Designing a nanobody against a pyocin knob domain

The target is a pyocin knob domain-containing protein from Collinsella stercoris, possibly just one domain of it. The site lies mostly in loops and short helices near the start of the chain, and mixes charged, polar and nonpolar side chains.

The target sequence is: MKANEQKISLNDLTKTGLYTAFSPDNAPSEVKGSWVTVINIVLAGNVNFRSQILWSNNAAYGAYLRNCSSGSWSEWMRL

The binder, a 125-residue nanobody, starts as: QVQLVESGGGSVQAGGSLRLSCAASGRTFSTSLMAWFRQAPGKERENVAVISPSGYRTYYAESVKGRFTISRDNAKNTVYLQMNSLKPEDTAVYYCAANDDGYYITTDASDYPYWGQGTQVTVSS

Modelled complex:
Amino acid sequence: MKANEQKISLNDLTKTGLYTAFSPDNAPSEVKGSWVTVINIVLAGNVNFRSQILWSNNAAYGAYLRNCSSGSWSEWMRL
Amino acid sequence: QVQLVESGGGSVQAGGSLRLSCAASGRTFSTSLMAWFRQAPGKERENVAVISPSGYRTYYAESVKGRFTISRDNAKNTVYLQMNSLKPEDTAVYYCAANDDGYYITTDASDYPYWGQGTQVTVSS
């Protein structure tokens, strides 16, 4: 069994894809304790430029967007 | 795809410190899960520490927790192991390992396709 299986940080999503996770690190605080779906997009193959769209399985919270530019993540913006 | 070269090993007295470095090949380092393993004579290779691609998540084997610190500098494509309060039981060959598809922590050596050649650490009493 792998150590820390299932717990991830959204900052560690380094490939374009669709991910699901329970209460991941670096998510909006409002979705703590819920399952989230994340679309992670790596621009031009460069992990220093990423966009993430996230929503919770709890419909009350809606969707969120953040961007990594030059290695720095913006705050989550509620959509 | 990843080439790993360890350095910084050597001999030290118990209670001393060493810092190991692992220089990695370029473009995939910042996307790789990085780990240190060690193998003492006559024993199975065991995980020592793991660090996630961004460095946000880390894991330590219970035997080294509080004494060793894993870190990474993605600008220099290097992962480090700071080893403090060394004990004779820490004597081993230390290996750097990488998983270029991993975004979650794993301590299972079979999950790491890339390995360095190792650096010897010897702790005398």
């Amino acid at each position: 069994m792998k150590a820390n299986e299932q717990k991830i940080s959204l900052n560690d999503l380094t490939k374009t894809g669709l991910y699901t996770a329970f209460s991941p690190d670096n998510a909006p605080s409002e979705v703590k304790g819920s399952w989230v779906t994340v679309i992670n997009i790596v621009l031009a193959g460069n992990v220093n430029f990423r966009s993430q769209i996230l929503w919770s399985n709890n419909a009350a919270y809606g969707a969120y967007l953040r961007n990594c530019s030059s290695g720095s993540w913006s705050e989550w913006m509620r959509l | 795809q990843v080439q790993l070269v360890e350095s910084g090993g050597g001999s030290v007295q118990a209670g001393g410190s060493l810092r190991l470095s692992c220089a990695a090949s370029g473009r995939t380092f910042s996307t790789s899960l990085m780990a240190w393993f060690r193998q003492a004579p006559g024993k199975e290779r065991e995980n020592v520490a793991v660090i996630s691609p961004s460095g946000y998540r880390t894991y330590y084997a219970e035997s080294v927790k509080g004494r060793f610190t894993i870190s990474r500098d993605n600008a220099k494509n290097t992962v480090y192991l700071q080893m403090n309060s060394l004990k004779p039981e820490d004597t081993a060959v230390y290996y750097c390992a990488a998983n270029d598809d991993g975004y979650y922590i794993t301590t299972d050596a079979s999950d790491y396709p890339y390995w360095g050649q190792g650096t010897q650490v010897t702790v005398s009493s």

Numbering is sequential along each chain and follows no antibody scheme. All structures and effects on binding are computed estimates, untested by experiment. Each step modifies the parent sequence, meaning the best design so far, and is compared with it.

What do lysine in place of Pro53, arginine in place of Ser54 and arginine in place of Tyr103 do to affinity? They are predicted to lower it sharply. In the parent, Pro53 and Ser54 of the CDR2 binding loop meet target Asp12, while Tyr103 of CDR3 rests against target Ile8, Asp12, Leu13 and Tyr19. The variant has no reliable modeled pose. Long, charged side chains may fit poorly here, but their individual effects are unknown.

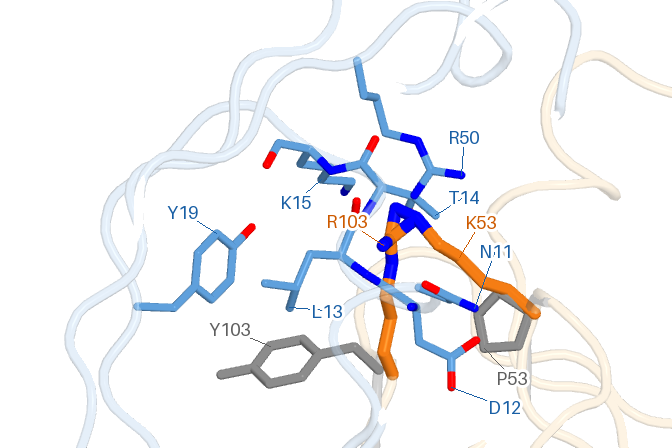
Binder Arg103 and Lys53 near target Asp12, Leu13 and Tyr19, with old side chains gray, new ones orange and target residues blue. Dashes in these pictures mark polar contacts in a single prediction; a bond that most other predictions lack is treated as absent in the text.

Would leucine in place of both Ser54 and Tyr103, with phenylalanine in place of Tyr104, give a better binder? No, a far worse one is predicted, with no dependable placement. Leucine cannot reproduce Ser54's side-chain hydrogen bond to target Asp12, or Tyr103's flat ring. Tyr104 only grazes target Ile8, so it seems the least likely cause.

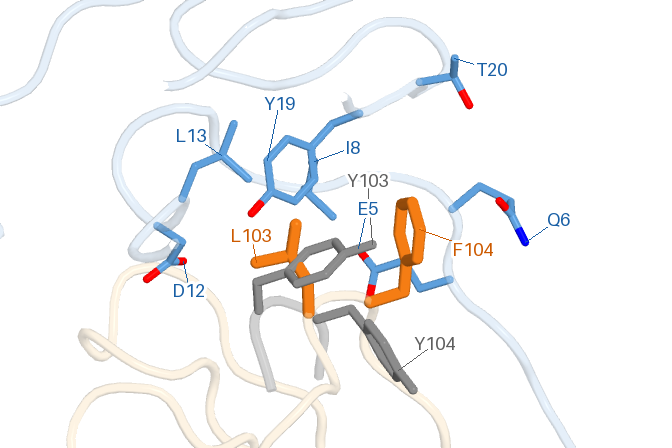
Binder Leu103 and Phe104 near target Ile8, Leu13 and Tyr19.

What happens to binding with phenylalanine in place of Pro53? It improves greatly in the model, and this becomes the parent sequence. Proline sits against target Asp12, whereas phenylalanine hydrogen-bonds to it through the backbone and reaches target Thr14 and Val47. Binder Ser32 in CDR1 also gains a hydrogen bond to Thr14. Covering this partly nonpolar patch apparently outweighs the losses, which include binder Asp101's salt bridge to target Lys15.

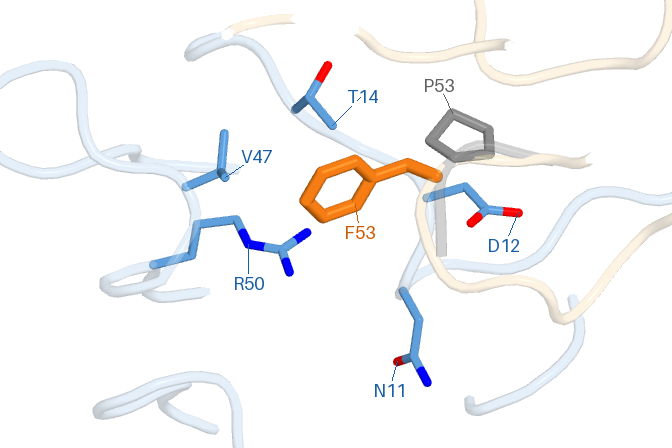
Binder Phe53 beside target Asp12, Thr14 and Val47.

Is a variant with proline in place of Gly102 and aspartate in place of Tyr103 likely to gain or lose affinity? It is predicted to lose a great deal, and its position becomes uncertain. Proline restricts the CDR3 backbone where glycine brushes target Asp12. Aspartate trades a packing ring for a negative charge near that same acid. Either could be responsible.

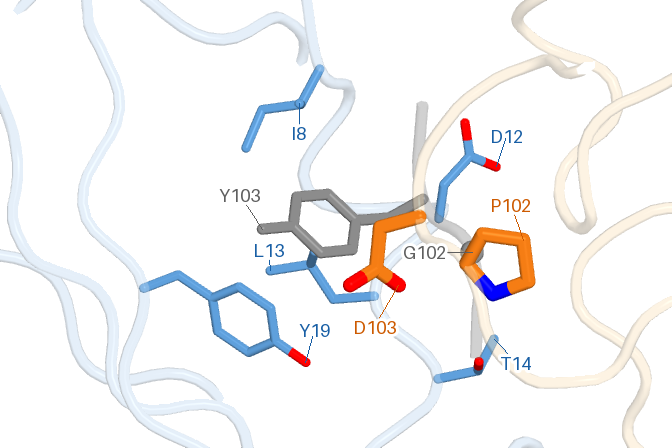
Binder Asp103 and Pro102 near target Ile8, Asp12 and Leu13.

Do glutamate in place of Tyr56, lysine in place of Arg57 and valine in place of Tyr104 raise binding? They do in the prediction, and all are carried forward. In CDR2, Tyr56 lies against target Ser9, Asp25 and Asn26, while glutamate hydrogen-bonds to Ser9, Asn11 and Asn26, whose polar groups suit a carboxylate. Lys57 preserves arginine's salt bridge to target Asp25 and hydrogen bond to the Lys7 backbone. Val104 keeps contact with target Ala3 but gives up Gln6 and Ile8. The new hydrogen bonds may explain the gain, though no replacement is isolated.

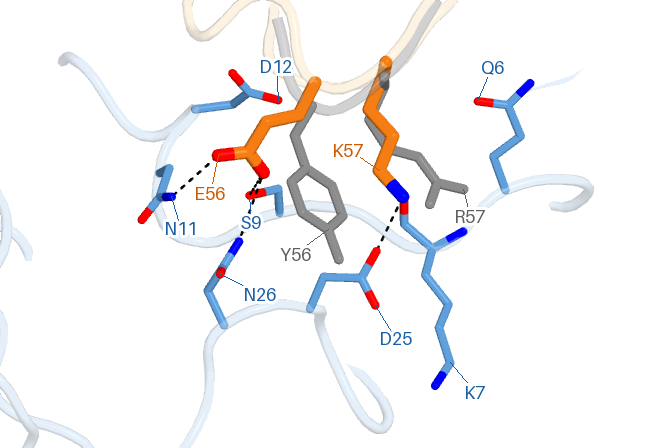
Binder Lys57 and Glu56 near target Lys7, Ser9, Asn11, Asp25 and Asn26.

A variant with aspartate in place of Ser52 binds better than the parent sequence: agree or disagree? Disagree; it is predicted to bind far worse, with no trustworthy pose. This CDR2 serine hydrogen-bonds to target Asp12. Aspartate removes the hydroxyl donor and probably repels its partner.

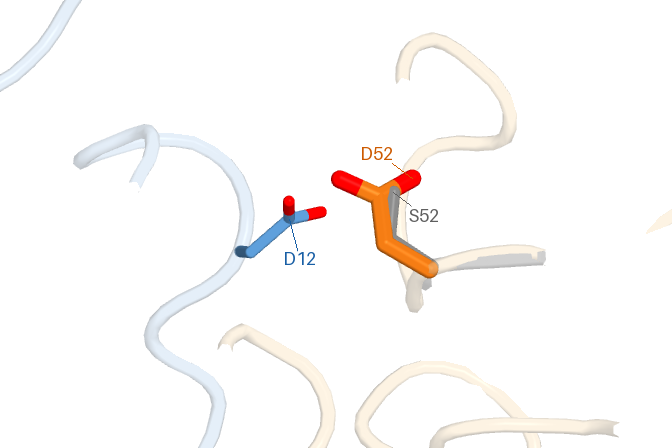
Binder Asp52 beside target Asp12.

What does alanine in place of Phe53 do to affinity? It lowers predicted affinity sharply. The backbone hydrogen bond to target Asp12 survives, but a methyl group no longer reaches Thr14 and Val47. Binder Asp101 regains its salt bridge without rescuing the design, suggesting that the ring's packing matters more.

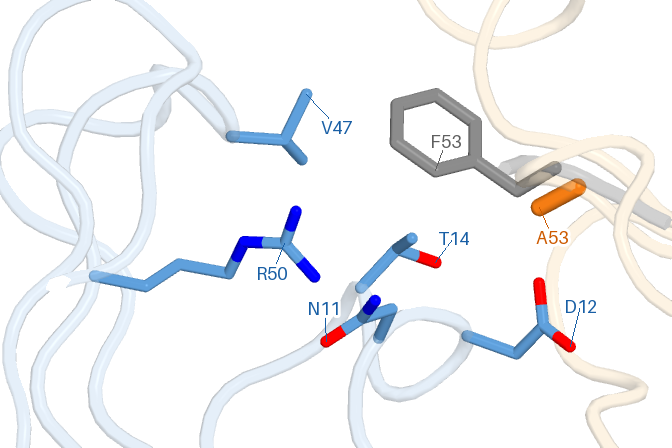
Binder Ala53 near target Asp12, Thr14 and Val47.

Would glycine in place of Glu56 and phenylalanine in place of Val104 give a better binder? No, a worse one is expected. Glycine loses the hydrogen bonds to target Ser9, Asn11 and Asn26, while phenylalanine merely touches target Ala3 as valine does. The lost polar contacts are the likelier cause.

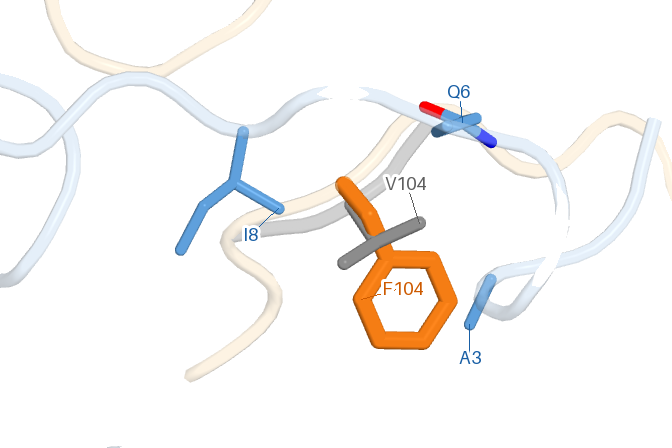
Binder Phe104 near target Ala3, Gln6 and Ile8.

What happens to binding with tyrosine in place of Lys57? Modeled binding gets weaker. Tyrosine lies along target Lys7, Ile8 and Ser9 and hydrogen-bonds to Asp25 and the Ile8 backbone. However, lysine's salt bridge and its bond to the Lys7 backbone disappear, and binder Glu56 stops packing against target Asn11. A positive charge seems the better partner for Asp25.

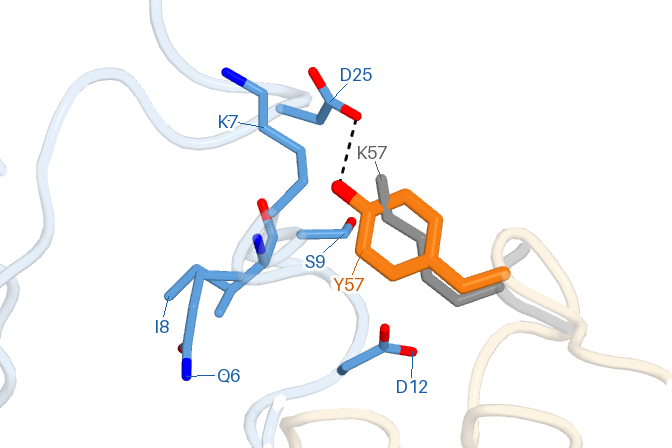
Binder Tyr57 beside target Lys7, Ile8, Ser9 and Asp25.

Is affinity likely to rise or fall with glutamate in place of both Thr31 and Asp101, plus aspartate in place of Ser52? A steep fall is predicted, and no convincing pose emerges. In the parent, CDR1's Thr31 and CDR3's Asp101 touch target Lys15, a plausible partner for acids. Binder Asp52 is very damaging alone, however, so little can be learned about the glutamates.

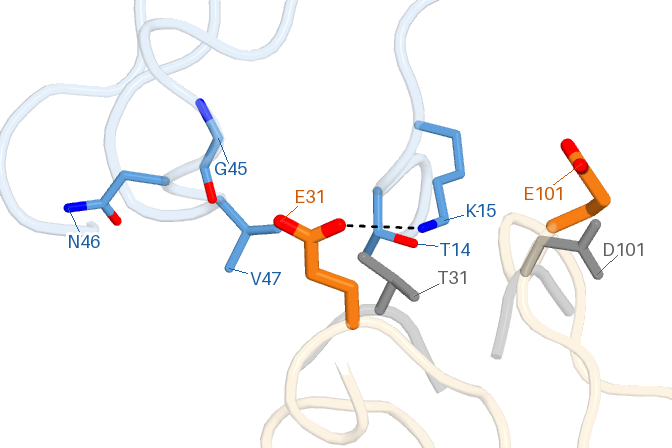
Binder Glu31 and Glu101 near target Thr14, Lys15 and Val47.

Do arginine in place of Glu56 and phenylalanine in place of Tyr103 raise binding? They don't; computed binding drops greatly, and the binder cannot be placed reliably. Arginine reverses the charge facing target Ser9, Asn11 and Asn26. Phenylalanine retains the ring but lacks tyrosine's hydroxyl. The reversal is the more drastic change, but the hydroxyl may also matter.

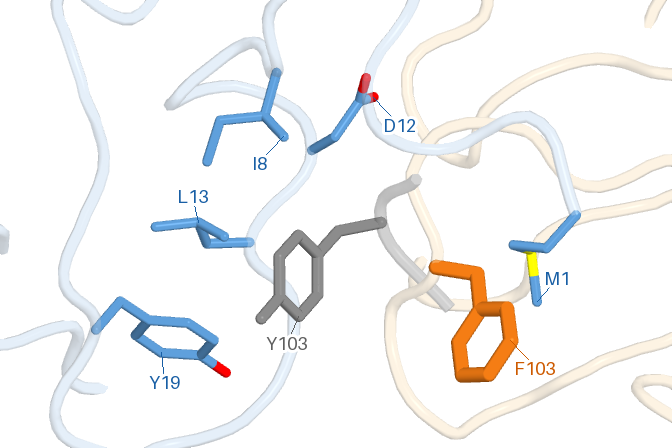
Binder Phe103 near target Ile8, Asp12, Leu13 and Tyr19.

Asparagine in place of Asp101 and lysine in place of Gly102 make a better binder: agree or disagree? Disagree; the model has it binding worse. Neutral asparagine only skims target Lys15, where aspartate packs against it, and lysine finds no lasting partner, losing glycine's light touch on target Asp12. Reduced charge attraction or a disturbed loop could explain this.

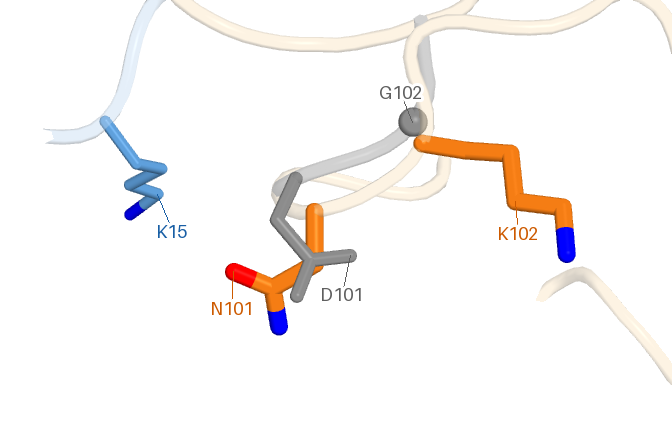
Binder Asn101 and Lys102 near target Lys15.

What do tyrosine in place of Glu56 and lysine in place of Tyr103 do to affinity? They lower it greatly, by prediction. Binder Tyr56 resumes its earlier packing at the expense of glutamate's hydrogen bonds. Lysine still touches target Leu13 and Tyr19 but loses Ile8 and Asp12, suggesting that a narrow chain covers this surface less well than a ring. Both changes may contribute.

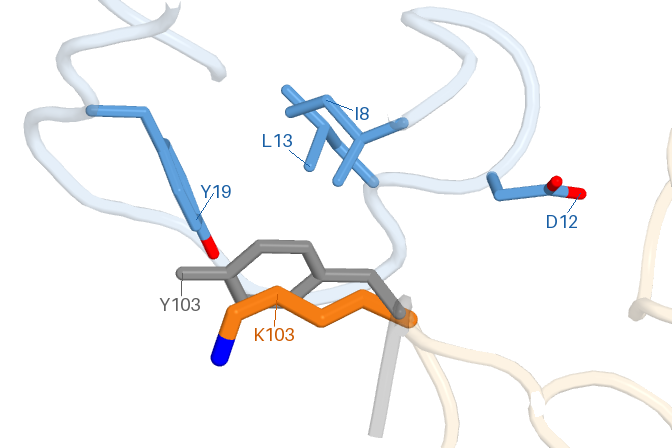
Binder Lys103 near target Ile8, Asp12, Leu13 and Tyr19.

Would threonine in place of Asp100 and glutamate in place of Thr106 give a better binder? Yes, a better one is predicted, and it becomes the parent sequence. Both lie in CDR3, at the interface's edge. Thr100 brushes target Thr14 as well as the Lys15 that aspartate grazes, and Glu106 skims target Ala3 where threonine has no steady contact. Such faint contacts explain little. The benefit may be indirect, since binder Ile105 now packs against target Gln6.

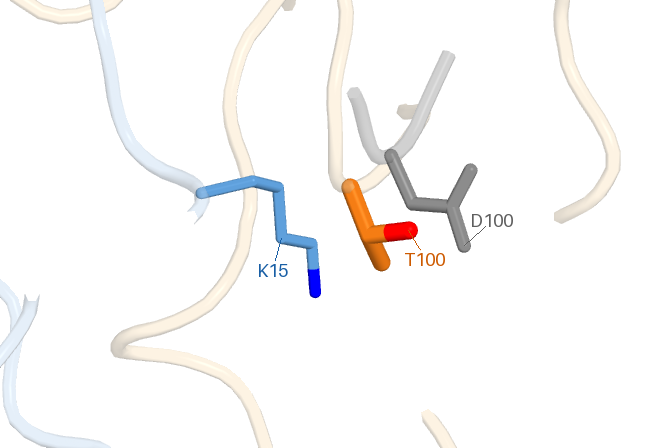
Binder Thr100 near target Lys15.

What happens to binding with arginine in place of Gly102? It is predicted to weaken. Arginine grazes target Ala3 instead of Asp12, and binder Lys57 loses contact with target Ile8. As with proline and lysine here, the loop may need glycine's small size or flexibility.

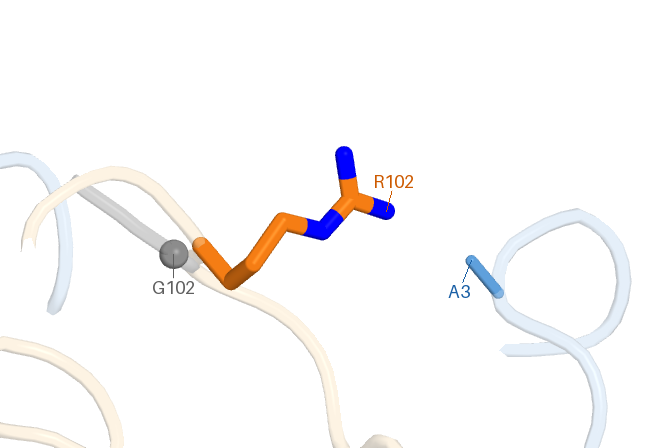
Binder Arg102 near target Ala3.

Is a variant with glycine in place of both Asp101 and Ile105, and tryptophan in place of Tyr103, likely to gain or lose affinity? A large loss is predicted. Tryptophan leaves tyrosine's patch for target Met1 and Gln6. Gly105 loses isoleucine's packing on those residues and its backbone hydrogen bond to Gln6, while Gly101 hardly reaches target Lys15. A bulkier ring in a more flexible loop may unsettle CDR3.

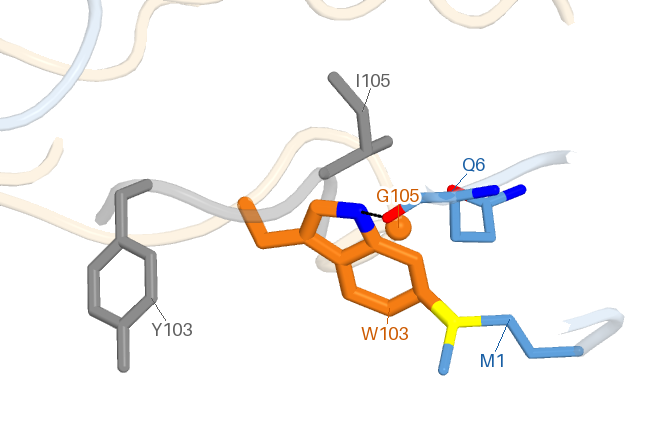
Binder Trp103 and Gly105 near target Met1 and Gln6.

Do lysine in place of Ser54, serine in place of Thr100 and tryptophan in place of Tyr103 raise binding? They don't; predicted binding falls steeply, with no reliable pose. Lysine removes the small hydroxyl that bonds to target Asp12, and tryptophan again enlarges a well-packed ring. Both seem likelier causes than trimming the peripheral Thr100.

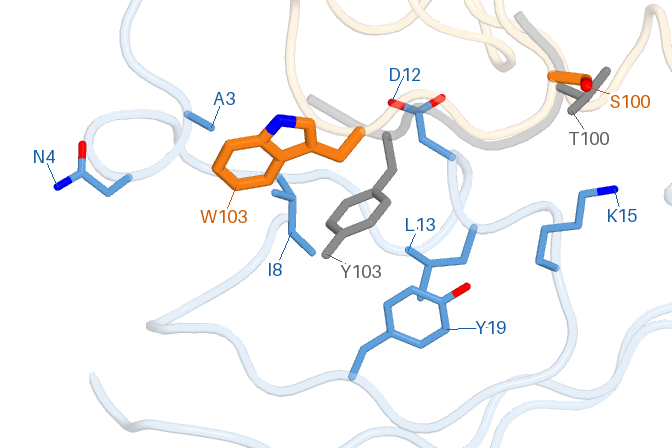
Binder Trp103 and Ser100 near target Ile8, Leu13, Lys15 and Tyr19.

The best design overall carries Phe53, Glu56, Lys57, Thr100, Val104 and Glu106. It is predicted to bind far better than the starting nanobody, with a confidently modeled interface.

Its sequence is: QVQLVESGGGSVQAGGSLRLSCAASGRTFSTSLMAWFRQAPGKERENVAVISFSGEKTYYAESVKGRFTISRDNAKNTVYLQMNSLKPEDTAVYYCAANTDGYVIETDASDYPYWGQGTQVTVSS

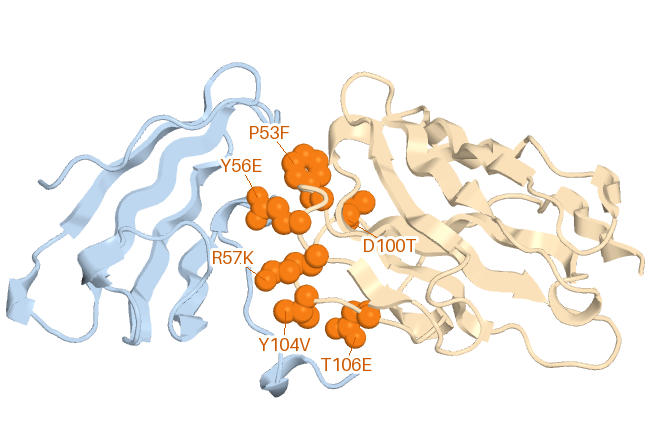
The final complex, with the target pale blue, the binder pale orange and side chains that differ from the start as orange spheres.

The predictions favor small hydroxyl side chains at binder positions 52 and 54 facing target Asp12, and phenylalanine at 53 covering Thr14 and Val47. They favor glutamate at 56 for target Ser9, Asn11 and Asn26, beside a positive charge at 57 for Asp25. In CDR3, they favor an acid at 101 near target Lys15, glycine at 102, tyrosine at 103 over Ile8, Asp12, Leu13 and Tyr19, and isoleucine at 105 against Met1 and Gln6.

They disfavor an acid at binder position 52, alanine at 53, tyrosine at 57 and bulk at 102. Every variant replacing Ser54 or Tyr103 also fares far worse in the models, though always alongside other changes, so the evidence for keeping those residues is consistent but indirect.